The target is a tetratricopeptide repeat protein from Rothia.

Target sequence: WSNITRDDDPAVYARAQLYLGIAYKKQGNLLQAINTWIKVHSDENPEAYARAQFNLGNTYNGLDMSKQAIEAWSKVRHDKDPKAYARAQFRLGIAYEKQGKQDQAIEAWSKVRHDKDPKAY

Starting minibinder sequence: MSLKERRKLLYKLLIIKVNAYAKNKDSMTPAQIKDAKMAIKKLVELIDEVIALEEAAGGDDDDDDDQ

All structures and outcomes described here are computed rather than measured, and remain plausible but untested predictions.

## Variant 1: K25R, G59L

The binder receives K25R in its first helix and G59L in a loop, where neither original residue has a lasting target contact. Incorporating both is predicted to boost affinity, and this variant becomes the incumbent, the design on which further substitutions are made. R25 only grazes target S2 and L59 finds no partner, so the contacts do not explain the gain.

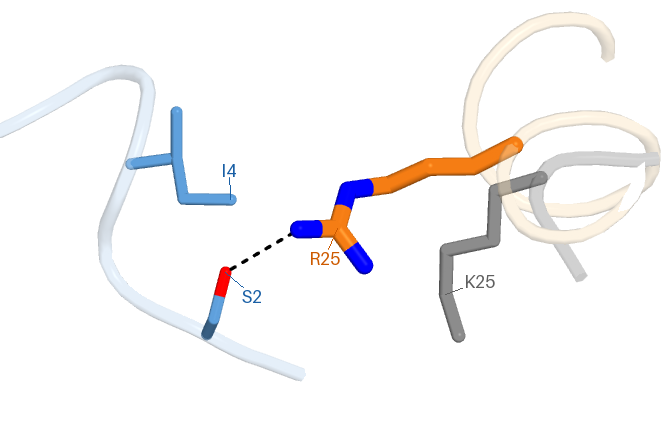
K25R near target S2 and I4, with the old side chain gray, the new one orange and target residues blue. Only one of the repeated predictions is pictured each time, with dashes for its possible hydrogen bonds; some don't hold up in repeat predictions, and the text doesn't count them.

## Variant 2: Y11L, D64E

Y11L replaces a first-helix ring lying against target Y19, I22, A23 and K26. D64E lengthens a third-helix acid that pairs with target R51 and R87, contacts F54 and hydrogen-bonds to N55. As a result, predicted affinity decreases sharply. The binder cannot be placed reliably, perhaps because leucine covers less surface or glutamate overshoots its partners.

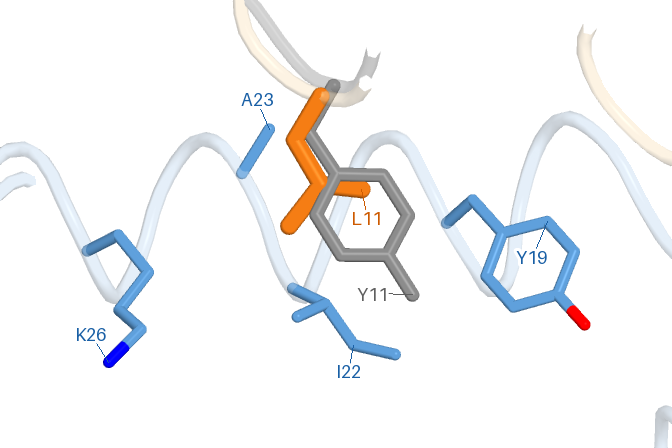
Y11L with target Y19, I22, A23 and K26.

## Variant 3: R25F, I47K, L59P

R25F alters the residue grazing target S2, I47K a second-helix residue resting on target Y19, and L59P the unengaged loop position. Under these substitutions, modelled binding is much worse, and no dependable arrangement emerges. Placing a charge in a hydrophobic contact is a plausible cause, although proline may also constrain the loop.

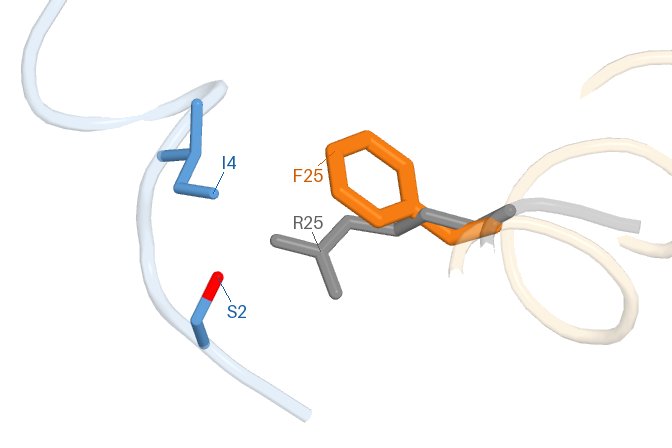
R25F near target S2 and I4, with the variant superimposed on the incumbent's pose.

## Variant 4: K37S, I47V

In the second helix, K37S removes a lysine that contacts target I4 and forms a salt bridge with D8, while I47V trims the side chain on target Y19. Scoring the pair suggests poorer predicted binding. V47 still meets target Y19 and binder D66 gains contact with target R91, but S37 scarcely reaches target I4. The missing salt bridge is a likely cost.

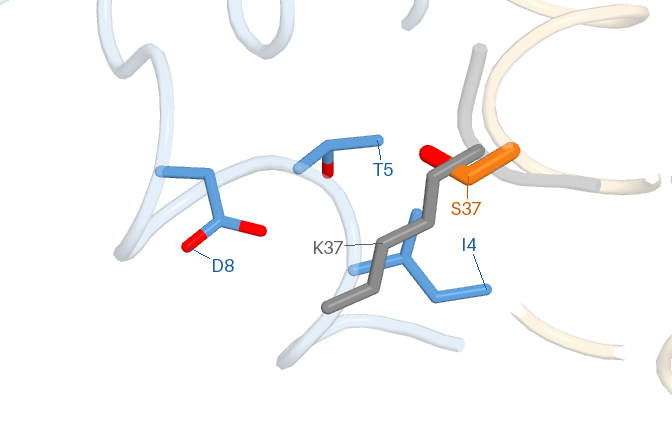
K37S with target I4, T5 and D8.

## Variant 5: K41E, D48Y

K41E reverses a second-helix charge that pairs with target D9 beside V12. D48Y replaces an acid that bridges to target R15 and hydrogen-bonds to Y19. If edited this way, the binder is expected to bind far less strongly. Its placement becomes uncertain, plausibly because two salt bridges are removed and E41 would repel target D9.

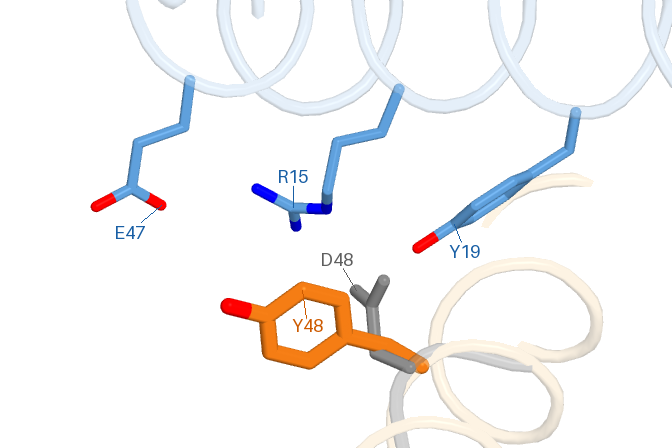
D48Y with target R15, Y19 and E47, overlaid on the incumbent's pose.

## Variant 6: E54K, L59F

E54K in the second helix and L59F in the loop both replace residues without persistent target contacts. Incorporating them is predicted to reduce affinity greatly, leaving no credible binding mode. No lost contact accounts for this, though added positive charge might be unfavorable near the target's basic residues.

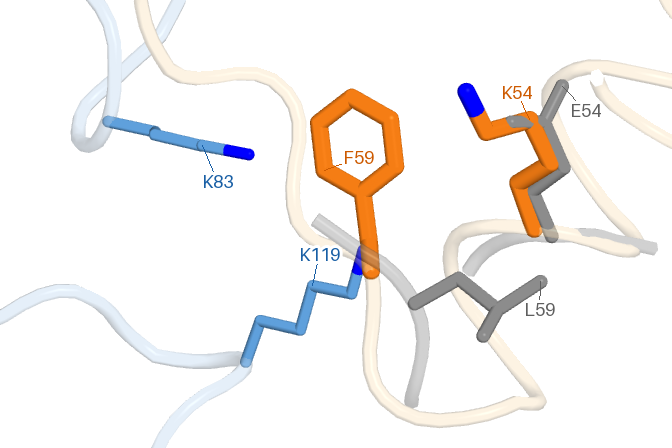
L59F and E54K with target K83 and K119, overlaid on the incumbent's pose.

## Variant 7: I47F, D60W

I47F enlarges the side chain against target Y19, and D60W replaces a loop acid that brushes target K119. As a result, computed affinity decreases steeply. The complex is poorly defined, and either crowding at target Y19 or the loss of an acid near a basic surface could be responsible.

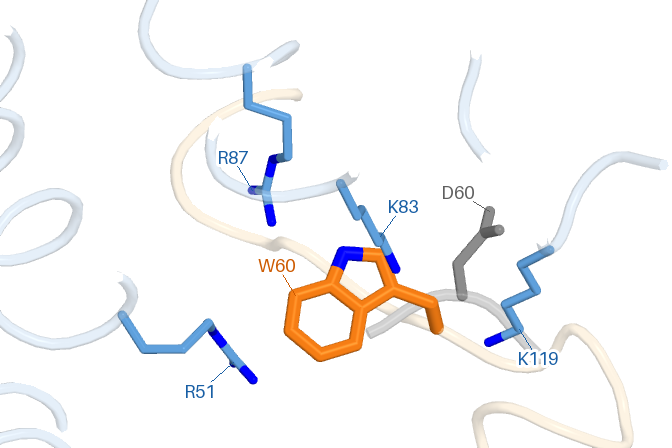
D60W with target R51, K83, R87 and K119, overlaid on the incumbent's pose.

## Variant 8: R25F, I47W, D65E

R25F and I47W introduce rings at the positions touching target S2 and Y19, respectively, while D65E extends an acid in marginal contact with target R87 and R91. Under these changes, predicted binding is far worse. The binder adopts another pose, with F25 on target Q102 and I106, W47 on target R87 and F90, and E65 unengaged. Tryptophan may be too bulky for the original site, but its effect is not isolated.

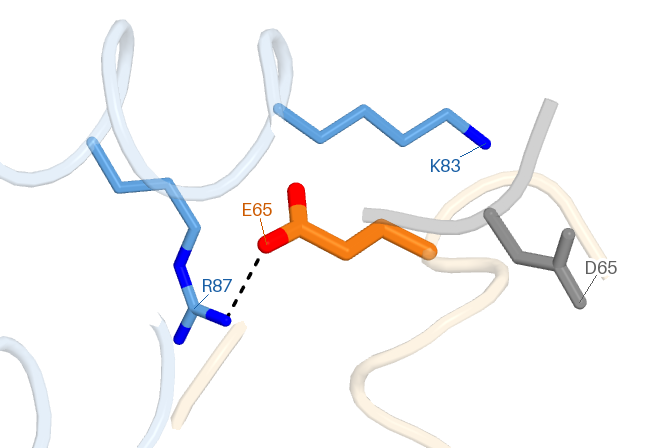
D65E with target K83 and R87, with the old binder superimposed on the new pose.

## Variant 9: L14T, D63G, D66A

L14T shortens a first-helix residue seated on target Y19 and L20. D63G removes a contact with target I22 and a salt bridge to K26, and D66A removes a bridge to target K25. Scoring the three suggests much poorer modelled binding, with no trustworthy placement. Weaker hydrophobic packing, lost charge pairs and a helix loosened by glycine could all contribute.

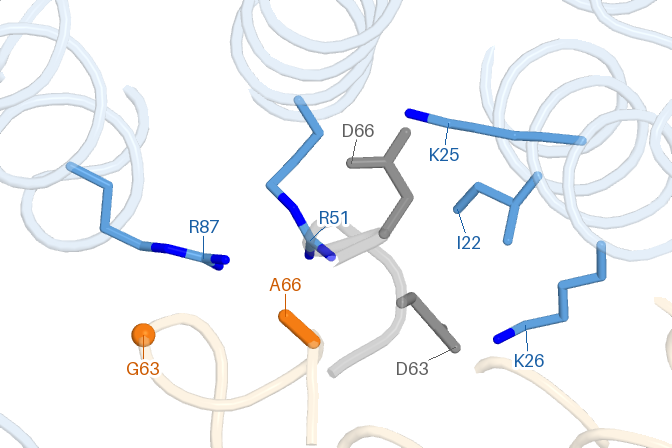
D66A and D63G with target I22, K25, K26, R51 and R87, overlaid on the incumbent's pose.

## Variant 10: D61E, D66E

D61E and D66E each add a methylene to a third-helix acid, paired with target R51 and K25, respectively. So edited, the binder is predicted to bind less strongly. E61 switches to target R87, while E66 only skims target K25, N58 and R91. Since charge is conserved, side-chain geometry appears to matter here.

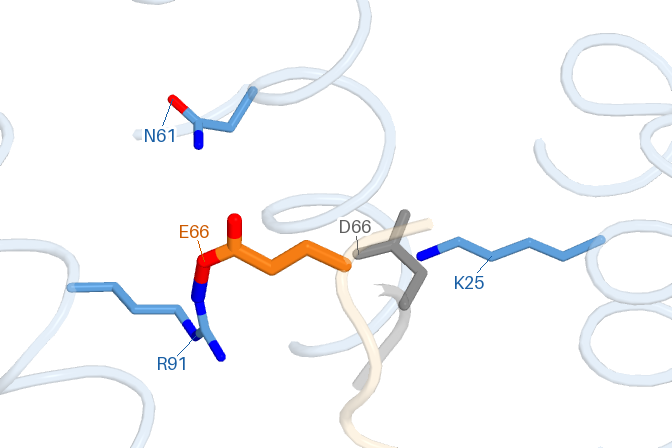
D66E with target K25, N61 and R91.

## Variant 11: I47V, L59E

I47V again trims the residue on target Y19, now with L59E at the contact-free loop position. Incorporating the pair is expected to reduce affinity severely, and the binder has no well-defined position. Valine preserves the contact in variant 4, which casts some suspicion on L59E, though the contacts offer no mechanism.

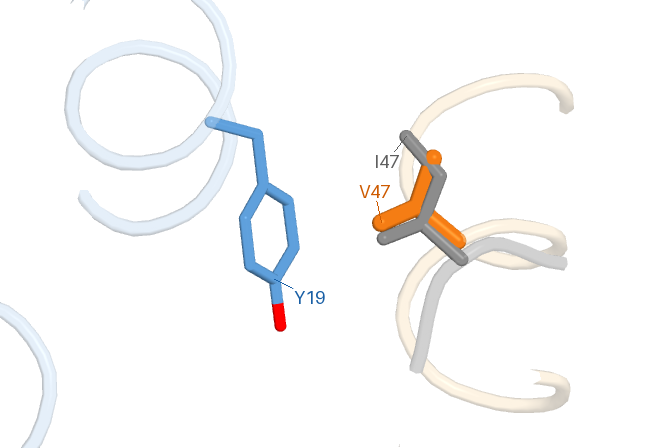
I47V with target Y19.

## Variant 12: K8Q, I15Y

In the first helix, K8Q neutralizes a lysine at the edge of target K26, and I15Y enlarges a residue nestled against target A23, Y24 and Q27. As a result, modelled affinity decreases greatly. The binder relocates, setting Y15 against target V112 and R113, with Q8 just reaching target H114. The original site may lack room for tyrosine.

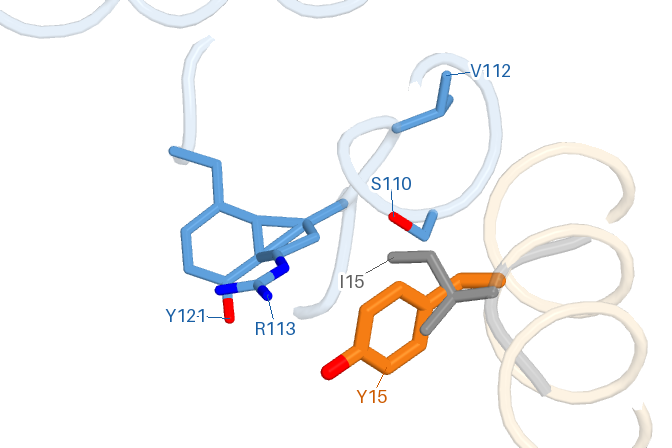
I15Y with target S110, V112, R113 and Y121, with the old binder superimposed on the new pose.

## Variant 13: D61P, D63P, D66M

D61P, D63P and D66M replace acids paired with target R51, K26 and K25, respectively; D63 also rests on target I22. Under these substitutions, computed binding is worse. Neither proline engages the target, and M66 only brushes target N58 and R91. A new salt bridge between binder D60 and target R87 apparently fails to offset those lost.

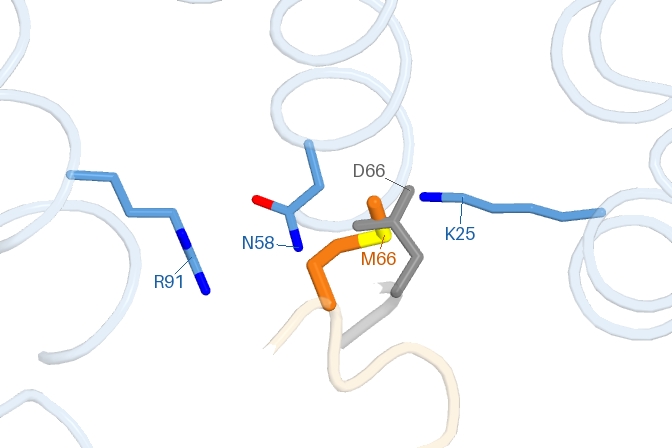
D66M with target K25, N58 and R91.

## Variant 14: I15L, N19T

I15L reshapes the side chain against target A23, Y24 and Q27, and N19T replaces a first-helix neighbor that lightly touches target Y24. Scoring the pair suggests better predicted binding, and it succeeds variant 1 as the incumbent. L15 retains those partners and adds target L20, whereas T19 makes no lasting contact. Binder D60, D61 and D62 also gain contacts with target R87. Leucine, branching farther from the backbone, may fit this hydrophobic patch better, though neither substitution is tested alone.

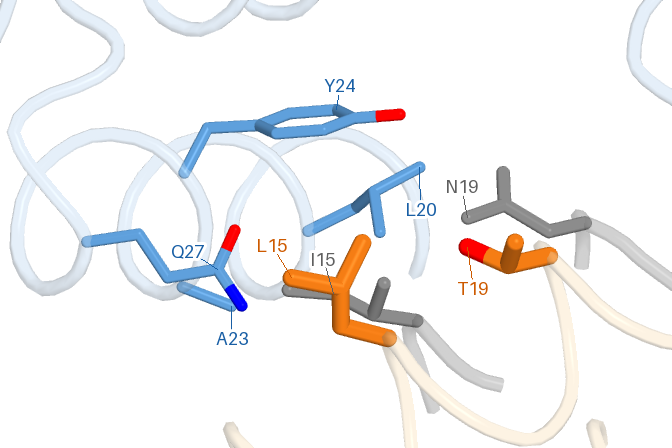
I15L and N19T with target L20, A23, Y24 and Q27.

## Variant 15: D61P, D62F, D63K

D61P, D62F and D63K replace consecutive third-helix acids. In the incumbent, D61 pairs with target K83 and R87, D62 lies against target R87, and D63 contacts target I22, bridges to R51 and makes a backbone hydrogen bond with K26. With these changes, the binder is predicted to bind more strongly, and it becomes the incumbent.

The pose shifts, and F62 settles among target R51, F54, K83, A84 and R87. P61 is unengaged, and K63 lies against target R87 despite their like charges. Binder D65 now meets target I22 and K26, and binder D66 meets target F54, while some packing against target T5, Y19 and A23 is lost. Burying a ring against target F54 and the aliphatic stems of the basic residues plausibly outweighs the lost salt bridges, although its contribution is not isolated.

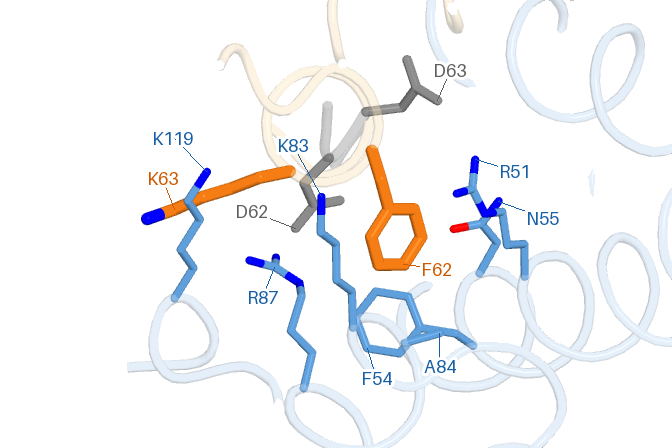
D62F and D63K with target R51, F54, N55, K83, A84, R87 and K119.

## Variant 16: K42R, E45N

K42R and E45N change second-helix residues with no stable target partner. Incorporating them is not expected to alter affinity appreciably, and the incumbent stands. N45 hydrogen-bonds to target R15, and packing against target Y19, A23 and Q27 returns. The hydrogen bond may gain little because it replaces bonds to water.

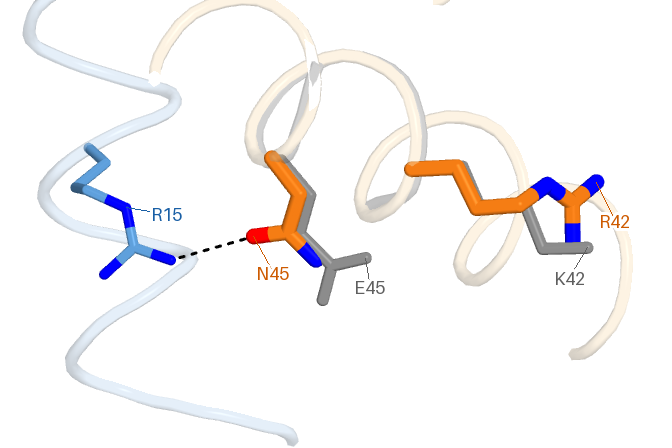
E45N and K42R with target R15.

## Variant 17: D48E, F62D, K63E

D48E lengthens the acid held by target R15 and Y19, F62D removes the ring from the site around target F54, and K63E reverses the charge beside target R87. As a result, predicted affinity decreases drastically, and no reliable complex forms in the model. Acids might seem suited to this basic region, but losing the ring or disturbing the geometry at binder position 48 may cost more than they return.

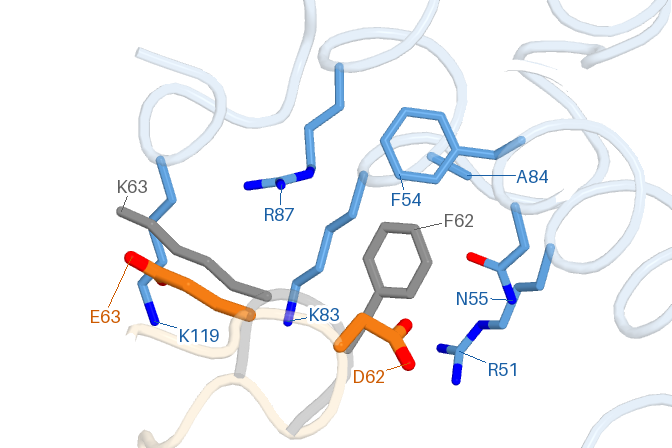
F62D and K63E with target R51, F54, N55, K83, A84, R87 and K119, overlaid on the incumbent's pose.

## Variant 18: V18A, A20D

In the first helix, V18A shrinks a residue touching target W1 and L20, and A20D adds charge at an unengaged position. Under this pair, modelled binding is essentially unaffected, and the incumbent is retained. A18 keeps only target L20, D20 has no partner, and binder L15 regains target Q27. The valine's contact with target W1 thus seems dispensable.

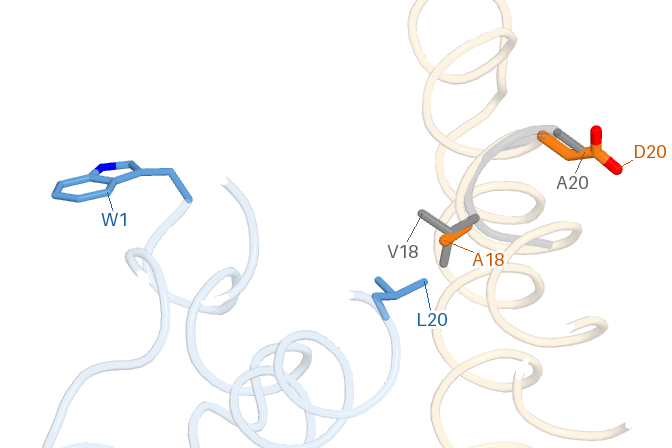
V18A and A20D with target W1 and L20.

## Variant 19: K41N, D65N

K41N neutralizes the lysine on target D9 and V12, and D65N neutralizes the acid on target I22 and K26. Scoring them suggests far poorer predicted binding. The pose shifts, N41 only grazes target W1, T5 and V12, and N65 disengages. Binder V44 also loses target V12, and binder F62 loses target K83 and R87. One or both salt bridges probably help keep the hydrophobic contacts in register.

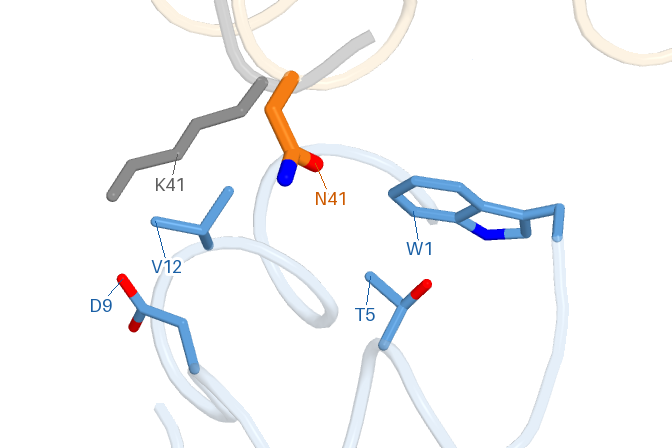
K41N with target W1, T5, D9 and V12.

## The final design and the target's preferences

The best design is variant 15, which carries K25R, G59L, I15L, N19T, D61P, D62F and D63K and is predicted to bind far better than the starting minibinder.

Final sequence: MSLKERRKLLYKLLLIKVTAYAKNRDSMTPAQIKDAKMAIKKLVELIDEVIALEEAAGLDPFKDDDQ

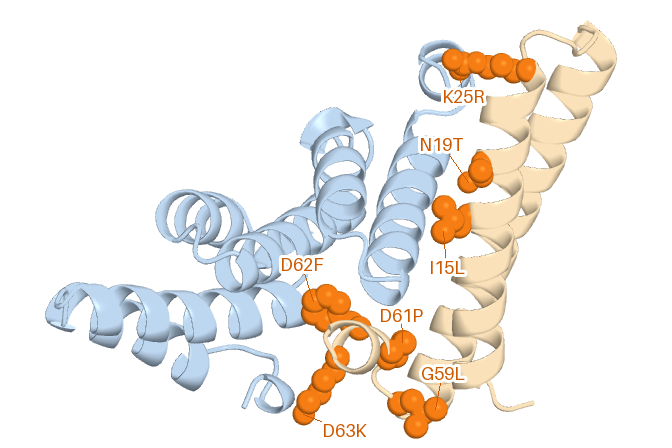
The final complex, with the target pale blue, the binder pale orange and side chains that differ from the start as orange spheres.

The predictions favor a hydrophobic face, formed by binder Y11, L14, L15, V44, I47 and I51, against the target helix bearing Y19, L20 and A23. The preferred designs keep an aromatic ring at position 11 and medium-sized aliphatic side chains at 14, 15 and 47. Binder V18, Y21 and I40 cover target W1, although alanine appears tolerated at 18.

Around this face, the predictions favor matched charges: binder K37 and K41 opposite target D8 and D9, and binder D48, E55 and D65 opposite target R15, R51 and K26. The basic region around target F54 is best served by a mixture, with a ring at binder position 62 and an aspartate at 66 pairing with target R87 and R91.

The changes to avoid are bulky rings at binder positions 15 and 47, polar or charged residues within the hydrophobic face, loss of charge at 37, 41, 48 or 65, and lengthening of interfacial aspartates to glutamate. Every variant replacing binder L59 also fares far worse, for reasons the contacts do not reveal. Because all substitutions are made in combination, each of these preferences remains an inference.